# Mutating a nanobody against a prophage transcriptional regulator

The target is a prophage transcriptional regulator from Betaproteobacteria.

Target sequence, possibly one domain of the protein: MPHDEYVLVPRLAVKASAGNGKLVWQVDEKGQRQAFRKAWLERLGMKPEYAATIVADGMSMAPRIEDGDSLVVNYKEHTIASGKVYVFTFAYELFIKRLYRGTDAVRVVSDNPDKSRYPDWQIPAERLNDLTVIARVVAVSGAI

Starting nanobody, numbered sequentially along the chain: EVQLVESGGGLVQAGGSLRLSCVASGITLANKMLAWYRQPPGNERDWVATILRGAAFYADSVKGRFTVSRDNAKNTLYLQMNSLEPEDTATYYCWDYDNAIWGQGTLVTVSS

Computed backbone of the complex, before any changes:
């Protein structure tokens, strides 16, 4: 029984804040949930209660992440480790990209190798106060 | 069709200034995430500056010298380049992230 437990993982919701249009996010405890094995989430290196899901939009992170894919995220992980994929907001926009922390900037990388369509860019150090890391993407989930 | 057309490049002495323009047709630049990139001779295309929802931000090599701006009424993105250095010599391209479109480029040559 304990080793076969499933957890119902909530969806990560993003919406405009009252009054100023900034994006806010919260775990949607009232919405649809997706079941995952507790042990599987633990093998991904996170507490199951830190897990949420979000749906990918677009092909910038292809081939591993394609339009409409369900992503499993750790929404308590807010520190940038270079080479990991994050859900973040910057300048009132939501992004899912691979981030590299440099000394003076964060490099923003789309995983899609078509760099003519998905060129790299940077968030410079003086703009990092406008960057909010929401979660780290830890898996691309299918129905299980 | 949909086009971005850069202009305003040319030959300039070190320390000089140029203003590049990128005029869009077939699309609207308002509320788009827009950028300037540059390709130095024999090198890859490098990010220069981005404008997104009125926020502008720059590569470290151009901070304090370059200013990106947008005029929605003229459907035009600008790059004001001051205190130009020989290392700024490149073909400059405008880029629309939302529509995935490059301009044709405008050459800037900075002589010492």
């Amino acid at each position: 029984m304990p080793h076969d437990e499933y957890v119902l993982v909530p969806r990560l919701a993003v919406k405009a804040s009252a009054g100023n249009g900034k994006l806010v996010w919260q775990v949607d405890e009232k919405g649809q949930r997706q079941a995952f094995r507790k042990a599987w989430l633990e093998r991904l290196g996170m507490k199951p209660e830190y897990a949420a899901t979000i749906v990918a939009d677009g092909m910038s992170m292809a081939p591993r992440i394609e339009d409409g894919d369900s992503l499993v995220v750790n929404y308590k992980e807010h520190t940038i480790a270079s080479g990991k994929v994050y859900v973040f907001t910057f300048a009132y926009e939501l992004f899912i990209k691979r981030l590299y922390r440099g000394t003076d900037a964060v490099r923003v990388v789309s995983d899609n190798p078509d760099k003519s369509r998905y060129p790299d860019w940077q968030i410079p150090a003086e703009r990092l106060n406008d960057l909010t890391v929401i979660a780290r993407v830890v898996a691309v989930s299918g129905a299980i | 069709e949909v086009q971005l057309v850069e202009s305003g490049g040319g030959l300039v002495q070190a320390g000089g200034s140029l203003r590049l323009s990128c005029v869009a047709s077939g699309i609207t630049l308002a509320n788009k995430m827009l950028a300037w990139y540059r390709q130095p001779p024999g090198n890859e295309r490098d990010w220069v500056a981005t404008i997104l929802r009125g926020a502008a931000f720059y590569a470290d090599s151009v901070k304090g010298r370059f200013t990106v701006s947008r005029d929605n009424a003229k459907n035009t993105l600008y790059l004001q380049m001051n205190s130009l250095e020989p290392e700024d010599t490149a073909t400059y391209y405008c880029w629309d992230y939302d529509n995935a479109i490059w301009g044709q480029g405008t050459l800037v040559t900075v002589s010492s």

The structures and binding effects described here may be plausible, but all are computed and none is measured.

## Variant 1

Mutating the nanobody from F to Y at position 57 is predicted to make binding far worse. In the parent, this CDR2 ring lies against the target's F90, W121, P124 and R127. The variant has no reliable placement on the target. The added hydroxyl may be hard to accommodate in such a nonpolar site.

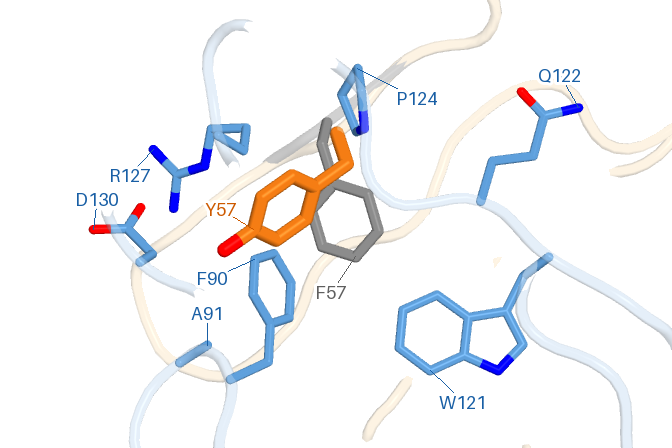
F to Y at position 57, overlaid on the parent's pose near target F90, W121, P124 and R127, with the old side chain gray, the new one orange and target residues blue. Here and below, any dashes link polar atoms that lie close in one sampled model; the text goes by what most predictions agree on, which may be fewer bonds.

## Variant 2

With F to H at position 57 and Y to W at position 97, the nanobody is predicted to bind far worse. Both original rings touch the target's W121, one from CDR2 and one from CDR3. Histidine is more polar and tryptophan bulkier, so either could upset the fit, but the complex is too uncertain to say which.

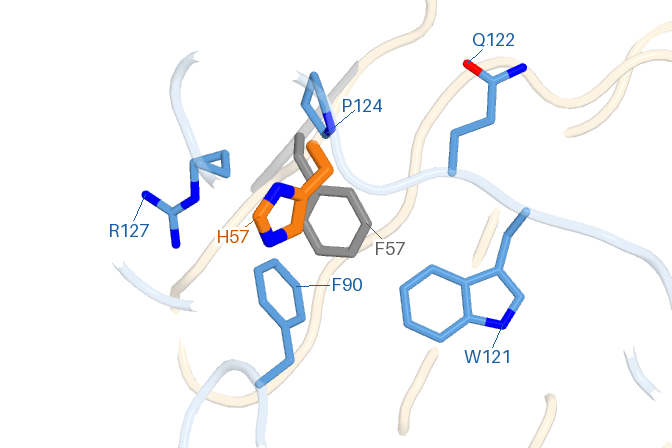
F to H at position 57, overlaid on the parent's pose beside target F90, W121, P124 and R127.

## Variant 3

R to Y at position 53, together with F to I at position 57, gives far worse predicted binding. The parent's R53, in CDR2, rests against target Y92 and forms a salt bridge with target E93. The mutations remove both that charge and the flat ring at 57, and no dependable binding arrangement emerges.

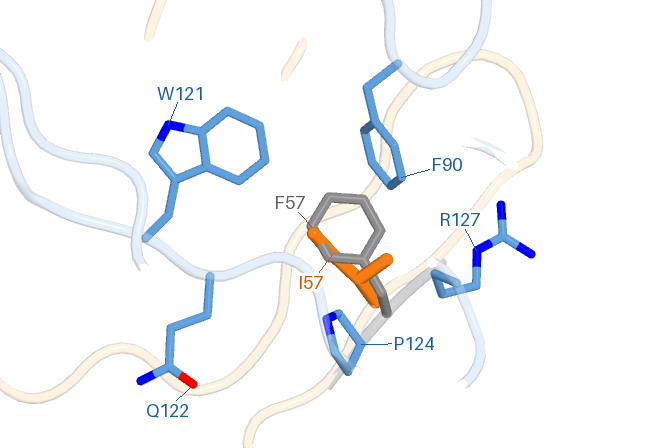
F to I at position 57, overlaid on the parent's pose among target F90, W121, P124 and R127.

## Variant 4

A lone mutation, F to M at position 57, is predicted to bind far worse. The variant cannot be placed with confidence. Methionine is hydrophobic but flexible, which suggests that the site around target F90 and W121 depends on shape as well as nonpolar character.

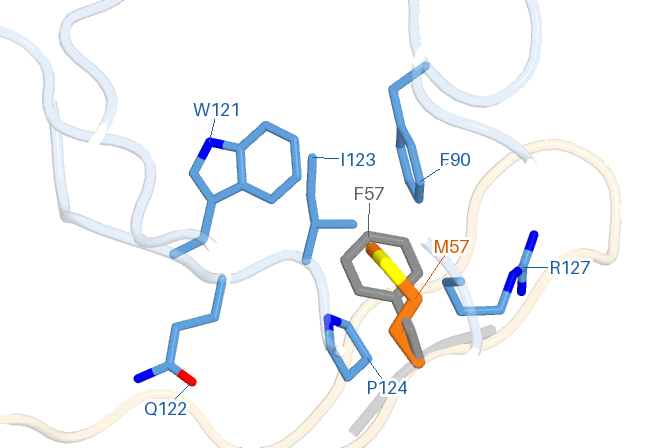
F to M at position 57, with target F90, W121, P124 and R127.

## Variant 5

Changing Y to F at position 97 yields a variant predicted to bind better. The CDR3 ring keeps its contact with target W121, and the nanobody's framework residue W102 gains packing against target S116. The hydroxyl appears dispensable, and losing it may spare the cost of burying a polar group. This variant becomes the parent.

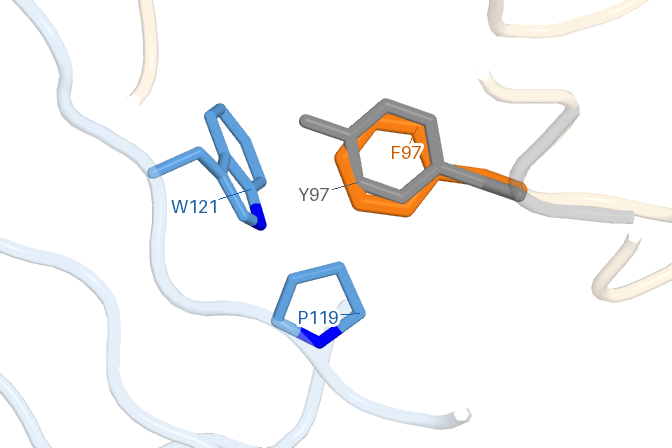
Y to F at position 97, with target P119 and W121.

## Variant 6

The pairing of F to L at position 57 with F to Y at position 97 is predicted to bind far worse. L57 still reaches target F90, W121, P124 and R127, and Y97 still touches target W121, while the nanobody's L52 loses contact with target E93. Undoing the previous mutation probably contributes, and leucine may fill the site less well, but these similar contacts do not explain so large a drop.

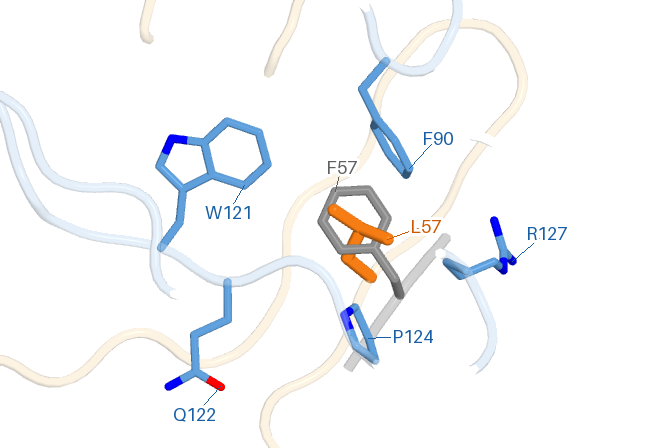
F to L at position 57, with target F90, W121, P124 and R127.

## Variant 7

F to Y at position 57, now in the parent carrying F97, is predicted to bind worse. Y57 gains a hydrogen bond to target D130 and keeps target F90, P124 and R127, but leaves target W121. Nearby, the nanobody's W47 picks up target P124, and its L52 picks up target F90. The hydroxyl may draw the ring away from a contact worth more than the new bond.

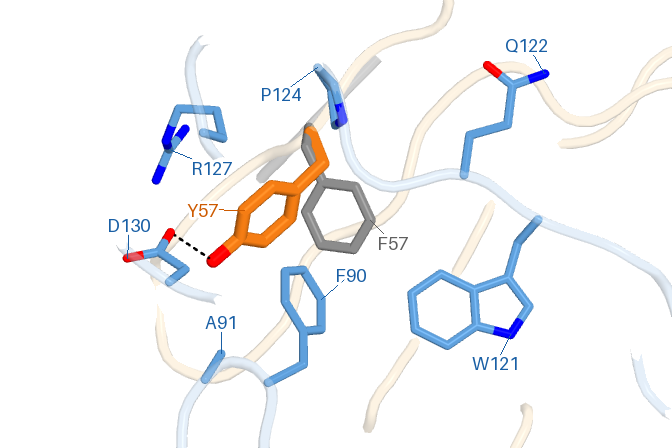
F to Y at position 57, with target F90, W121, P124, R127 and D130.

## Variant 8

Predicted binding is far worse with R to W at position 53 and A to Y at position 56. In the parent, R53 pairs with target E93, and the backbone of A56 hydrogen-bonds to target R127. With two large rings added to CDR2, the docking becomes uncertain. Crowding or the lost charge could be responsible.

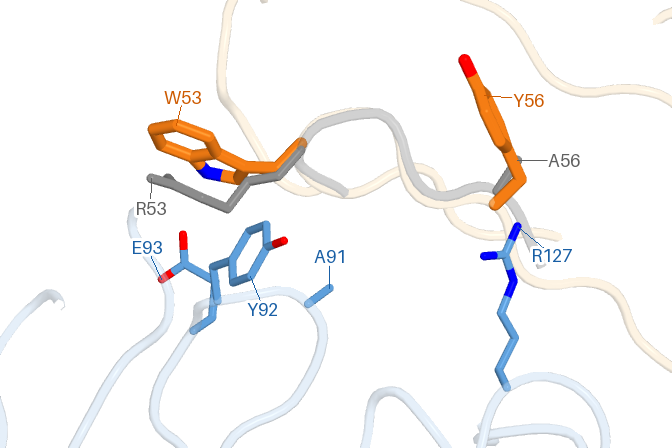
R to W at position 53 and A to Y at position 56, overlaid on the parent's pose near target Y92, E93 and R127.

## Variant 9

The nanobody with W to S at position 95 is predicted to bind far worse. The parent's W95, in CDR3, lies against R117 and P119 in a target loop, and the variant finds no well-defined position. Serine is probably too small to replace the broad face that tryptophan offers to proline and arginine.

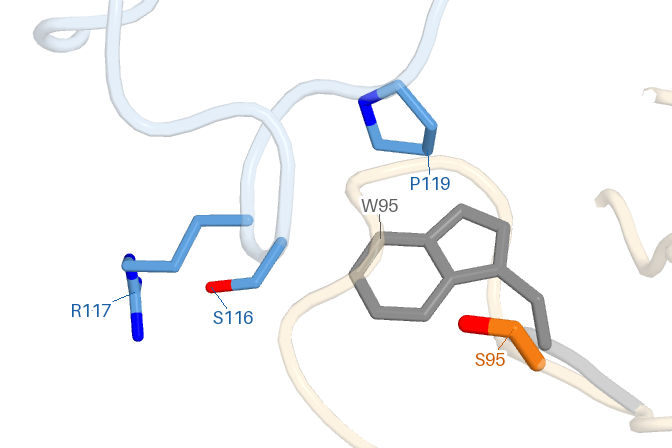
W to S at position 95, overlaid on the parent's pose near target S116, R117 and P119.

## Variant 10

M to V at position 33 plus Y to W at position 58 makes predicted binding far worse. The parent's M33, in CDR1, contacts target F95 and W121, whereas its Y58, in CDR2, only grazes target P124. The variant's placement is unreliable. Valine may be too short to reach the aromatic pair, though the larger ring at 58 could also interfere.

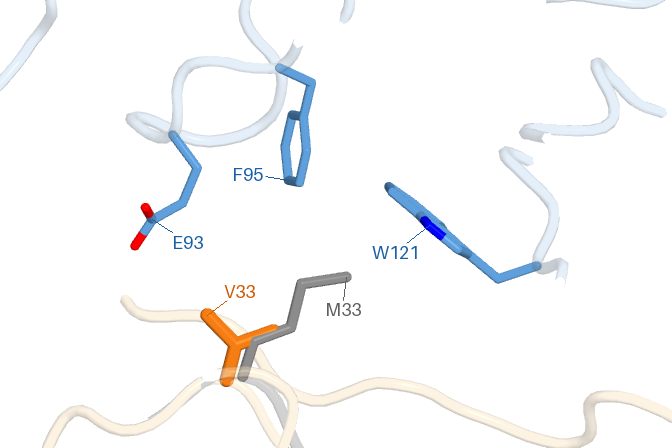
M to V at position 33, with target E93, F95 and W121.

## Variant 11

With A to E at position 55 and A to Y at position 56, the variant is predicted to bind about as well as the parent. Where A55 in CDR2 scarcely reached target R127, E55 forms a salt bridge with it and also contacts target A91. Y56 keeps the backbone hydrogen bond to target R127. The cost of taking water from the charges may offset the new pairing. Tolerance of Y56 here also hints that W53 was the greater problem in variant 8. The parent is unchanged.

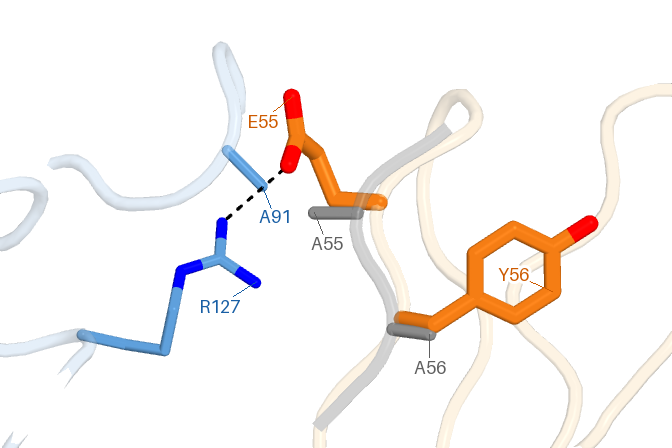
A to E at position 55 and A to Y at position 56, with target A91 and R127.

## Variant 12

A to V at position 55, combined with Y to N at position 58, is predicted to bind better. V55 settles against target A91 and R127, while N58, like the tyrosine before it, only skims target P124. Added nonpolar contact without a charge to bury is a plausible cause, but neither mutation is tested alone. Both pass into the new parent.

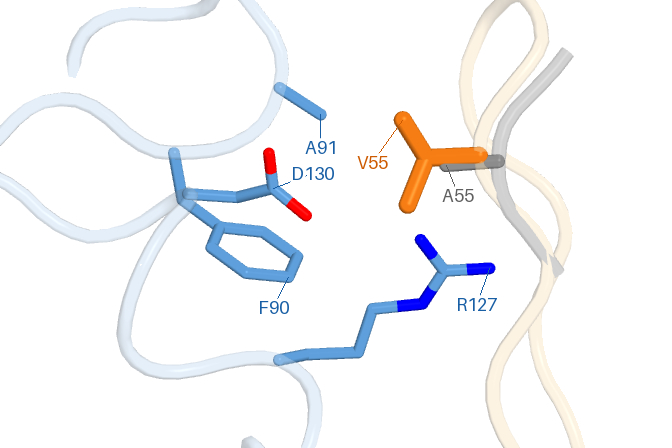
A to V at position 55, with target F90, A91, R127 and D130.

## Variant 13

Predicted binding stays about the same after A to S at position 56. The hydrogen bond to target R127 persists. Because it comes from the nanobody's backbone, the side chain likely matters little. The parent keeps A56.

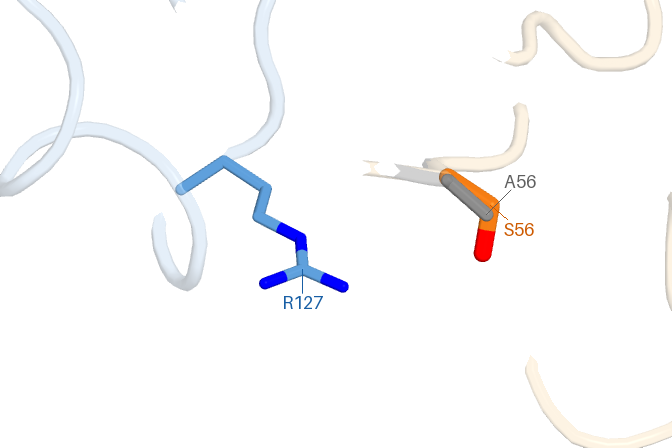
A to S at position 56, with target R127.

## Variant 14

A variant carrying F to I at position 97 and A to V at position 100 is predicted to bind far worse. Unlike F97, which touches target W121, I97 makes no lasting contact. Also in CDR3, V100 meets target R117 and Y118, where alanine only brushed R117, but the nanobody's W95 loses R117. The missing ring, competition between V100 and W95, or both may account for the result.

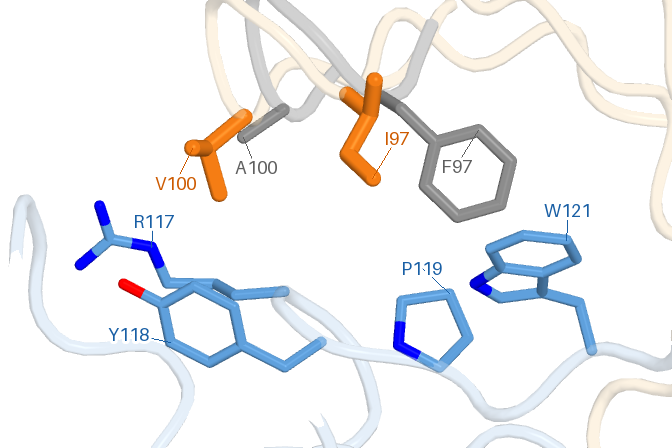
F to I at position 97 and A to V at position 100, with target R117, Y118, P119 and W121.

## Variant 15

Introducing L to F at position 52 and R to M at position 53 leads to far worse predicted binding. The parent's L52, in CDR2, fits against target A91, E93 and F95, and its R53 pairs with that same E93. No trustworthy complex emerges. Phenylalanine may be too large here, and methionine gives the target's carboxylate no polar partner.

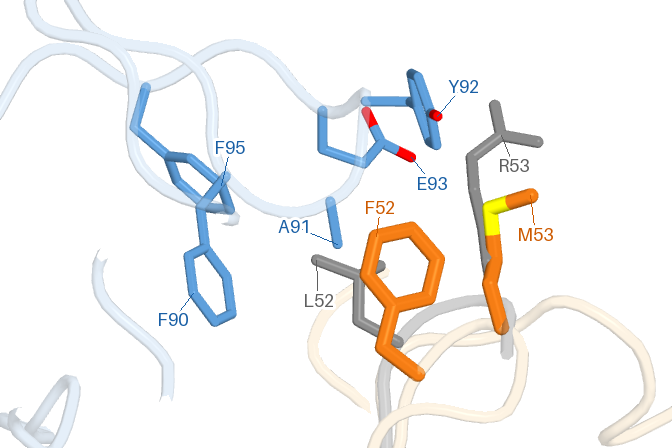
L to F at position 52 and R to M at position 53, with target F90, A91, Y92, E93 and F95.

## Variant 16

The mutations A to G at position 30 and R to N at position 53 are together predicted to improve binding. Position 30, in CDR1, has no stable contact before or after. N53 gives up arginine's salt bridge and its contact with target Y92, instead hydrogen-bonding to target E93 and the backbone of target A91. The nanobody's K32, in CDR1, takes over the salt bridge to E93, and its F97 gains target P119.

The shorter amide may make room for lysine while adding bonds of its own, although an effect of G30 on the loop cannot be excluded. Both mutations are carried forward.

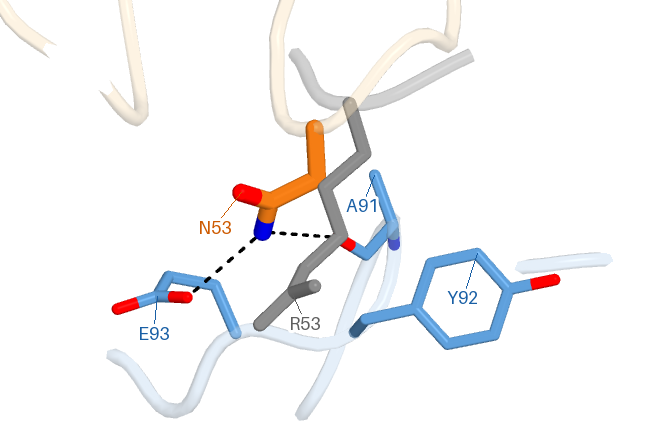
R to N at position 53, with target A91, Y92 and E93.

## Variant 17

A to S at position 56 with N to D at position 58 is predicted to leave binding essentially unchanged. S56 again preserves the backbone bond to target R127. N58 had only a marginal contact with target P124, and D58 sits near the like charge of target E126. Any repulsion seems small, perhaps because the position is peripheral. Neither mutation is kept.

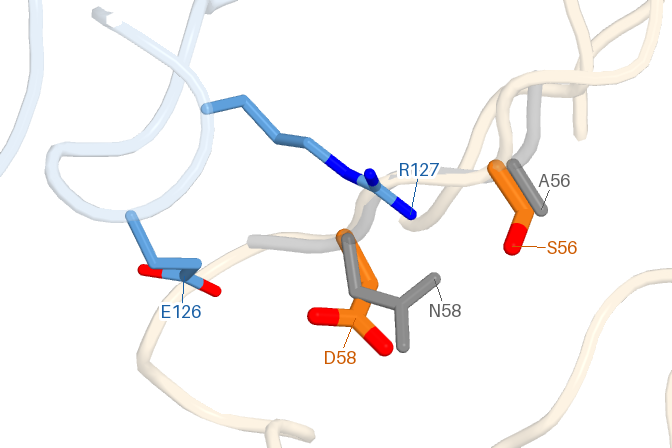
A to S at position 56 and N to D at position 58, with target E126 and R127.

## Variant 18

With L to R at position 52 and F to L at position 57, the nanobody is predicted to bind far worse. In this parent, L52 contacts target F90, A91 and F95, and F57 contacts target F90, W121 and P124. The variant has no convincing placement. It brings a charge to a nonpolar patch and removes a ring from it, and either could be costly.

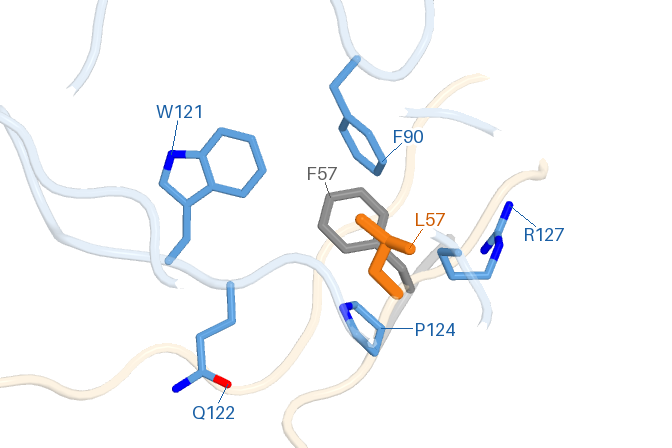
F to L at position 57, with target F90, W121, P124 and R127.

## The resulting design

The best design is variant 16, which is predicted to bind far better than the starting nanobody and has a confidently modelled interface. It carries A to G at position 30, R to N at 53, A to V at 55, Y to N at 58 and Y to F at 97.

Final sequence: EVQLVESGGGLVQAGGSLRLSCVASGITLGNKMLAWYRQPPGNERDWVATILNGVAFNADSVKGRFTVSRDNAKNTLYLQMNSLEPEDTATYYCWDFDNAIWGQGTLVTVSS

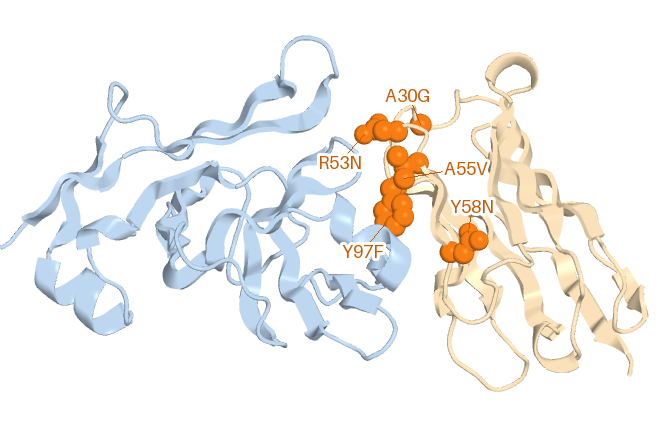
The final complex, with the target pale blue, the nanobody pale orange and side chains that differ from the start as orange spheres.

## What this target wants

The predictions favor nonpolar side chains over the target's F90, F95, W121 and P124. Phenylalanine suits nanobody position 57, where every variant with a replacement is predicted to bind worse, and 97, where it outperforms tyrosine. M33 and L52 also cover this patch and seem worth keeping, though each is only mutated alongside another position.

Along the target loop from S116 to D120, the predictions favor a large aromatic at nanobody position 95. The framework adds contacts that are never mutated: Y37 and W102 meet target P119 and hydrogen-bond to the loop's backbone, and W47 lies against target W121 and Q122.

At the polar margin, the favored arrangement serves target E93 with the nanobody's K32 and a short amide at 53, and target R127 with a small hydrophobic residue at 55 and a backbone bond from 56. Positions 56 and 58 appear more tolerant. The predictions argue against shrinking W95 and against trading nonpolar contact at 57 for a hydrogen bond. Less certainly, since these come in pairs, they also disfavor bulk or charge at 52, large hydrophobic residues at 53 and loss of the ring at 97.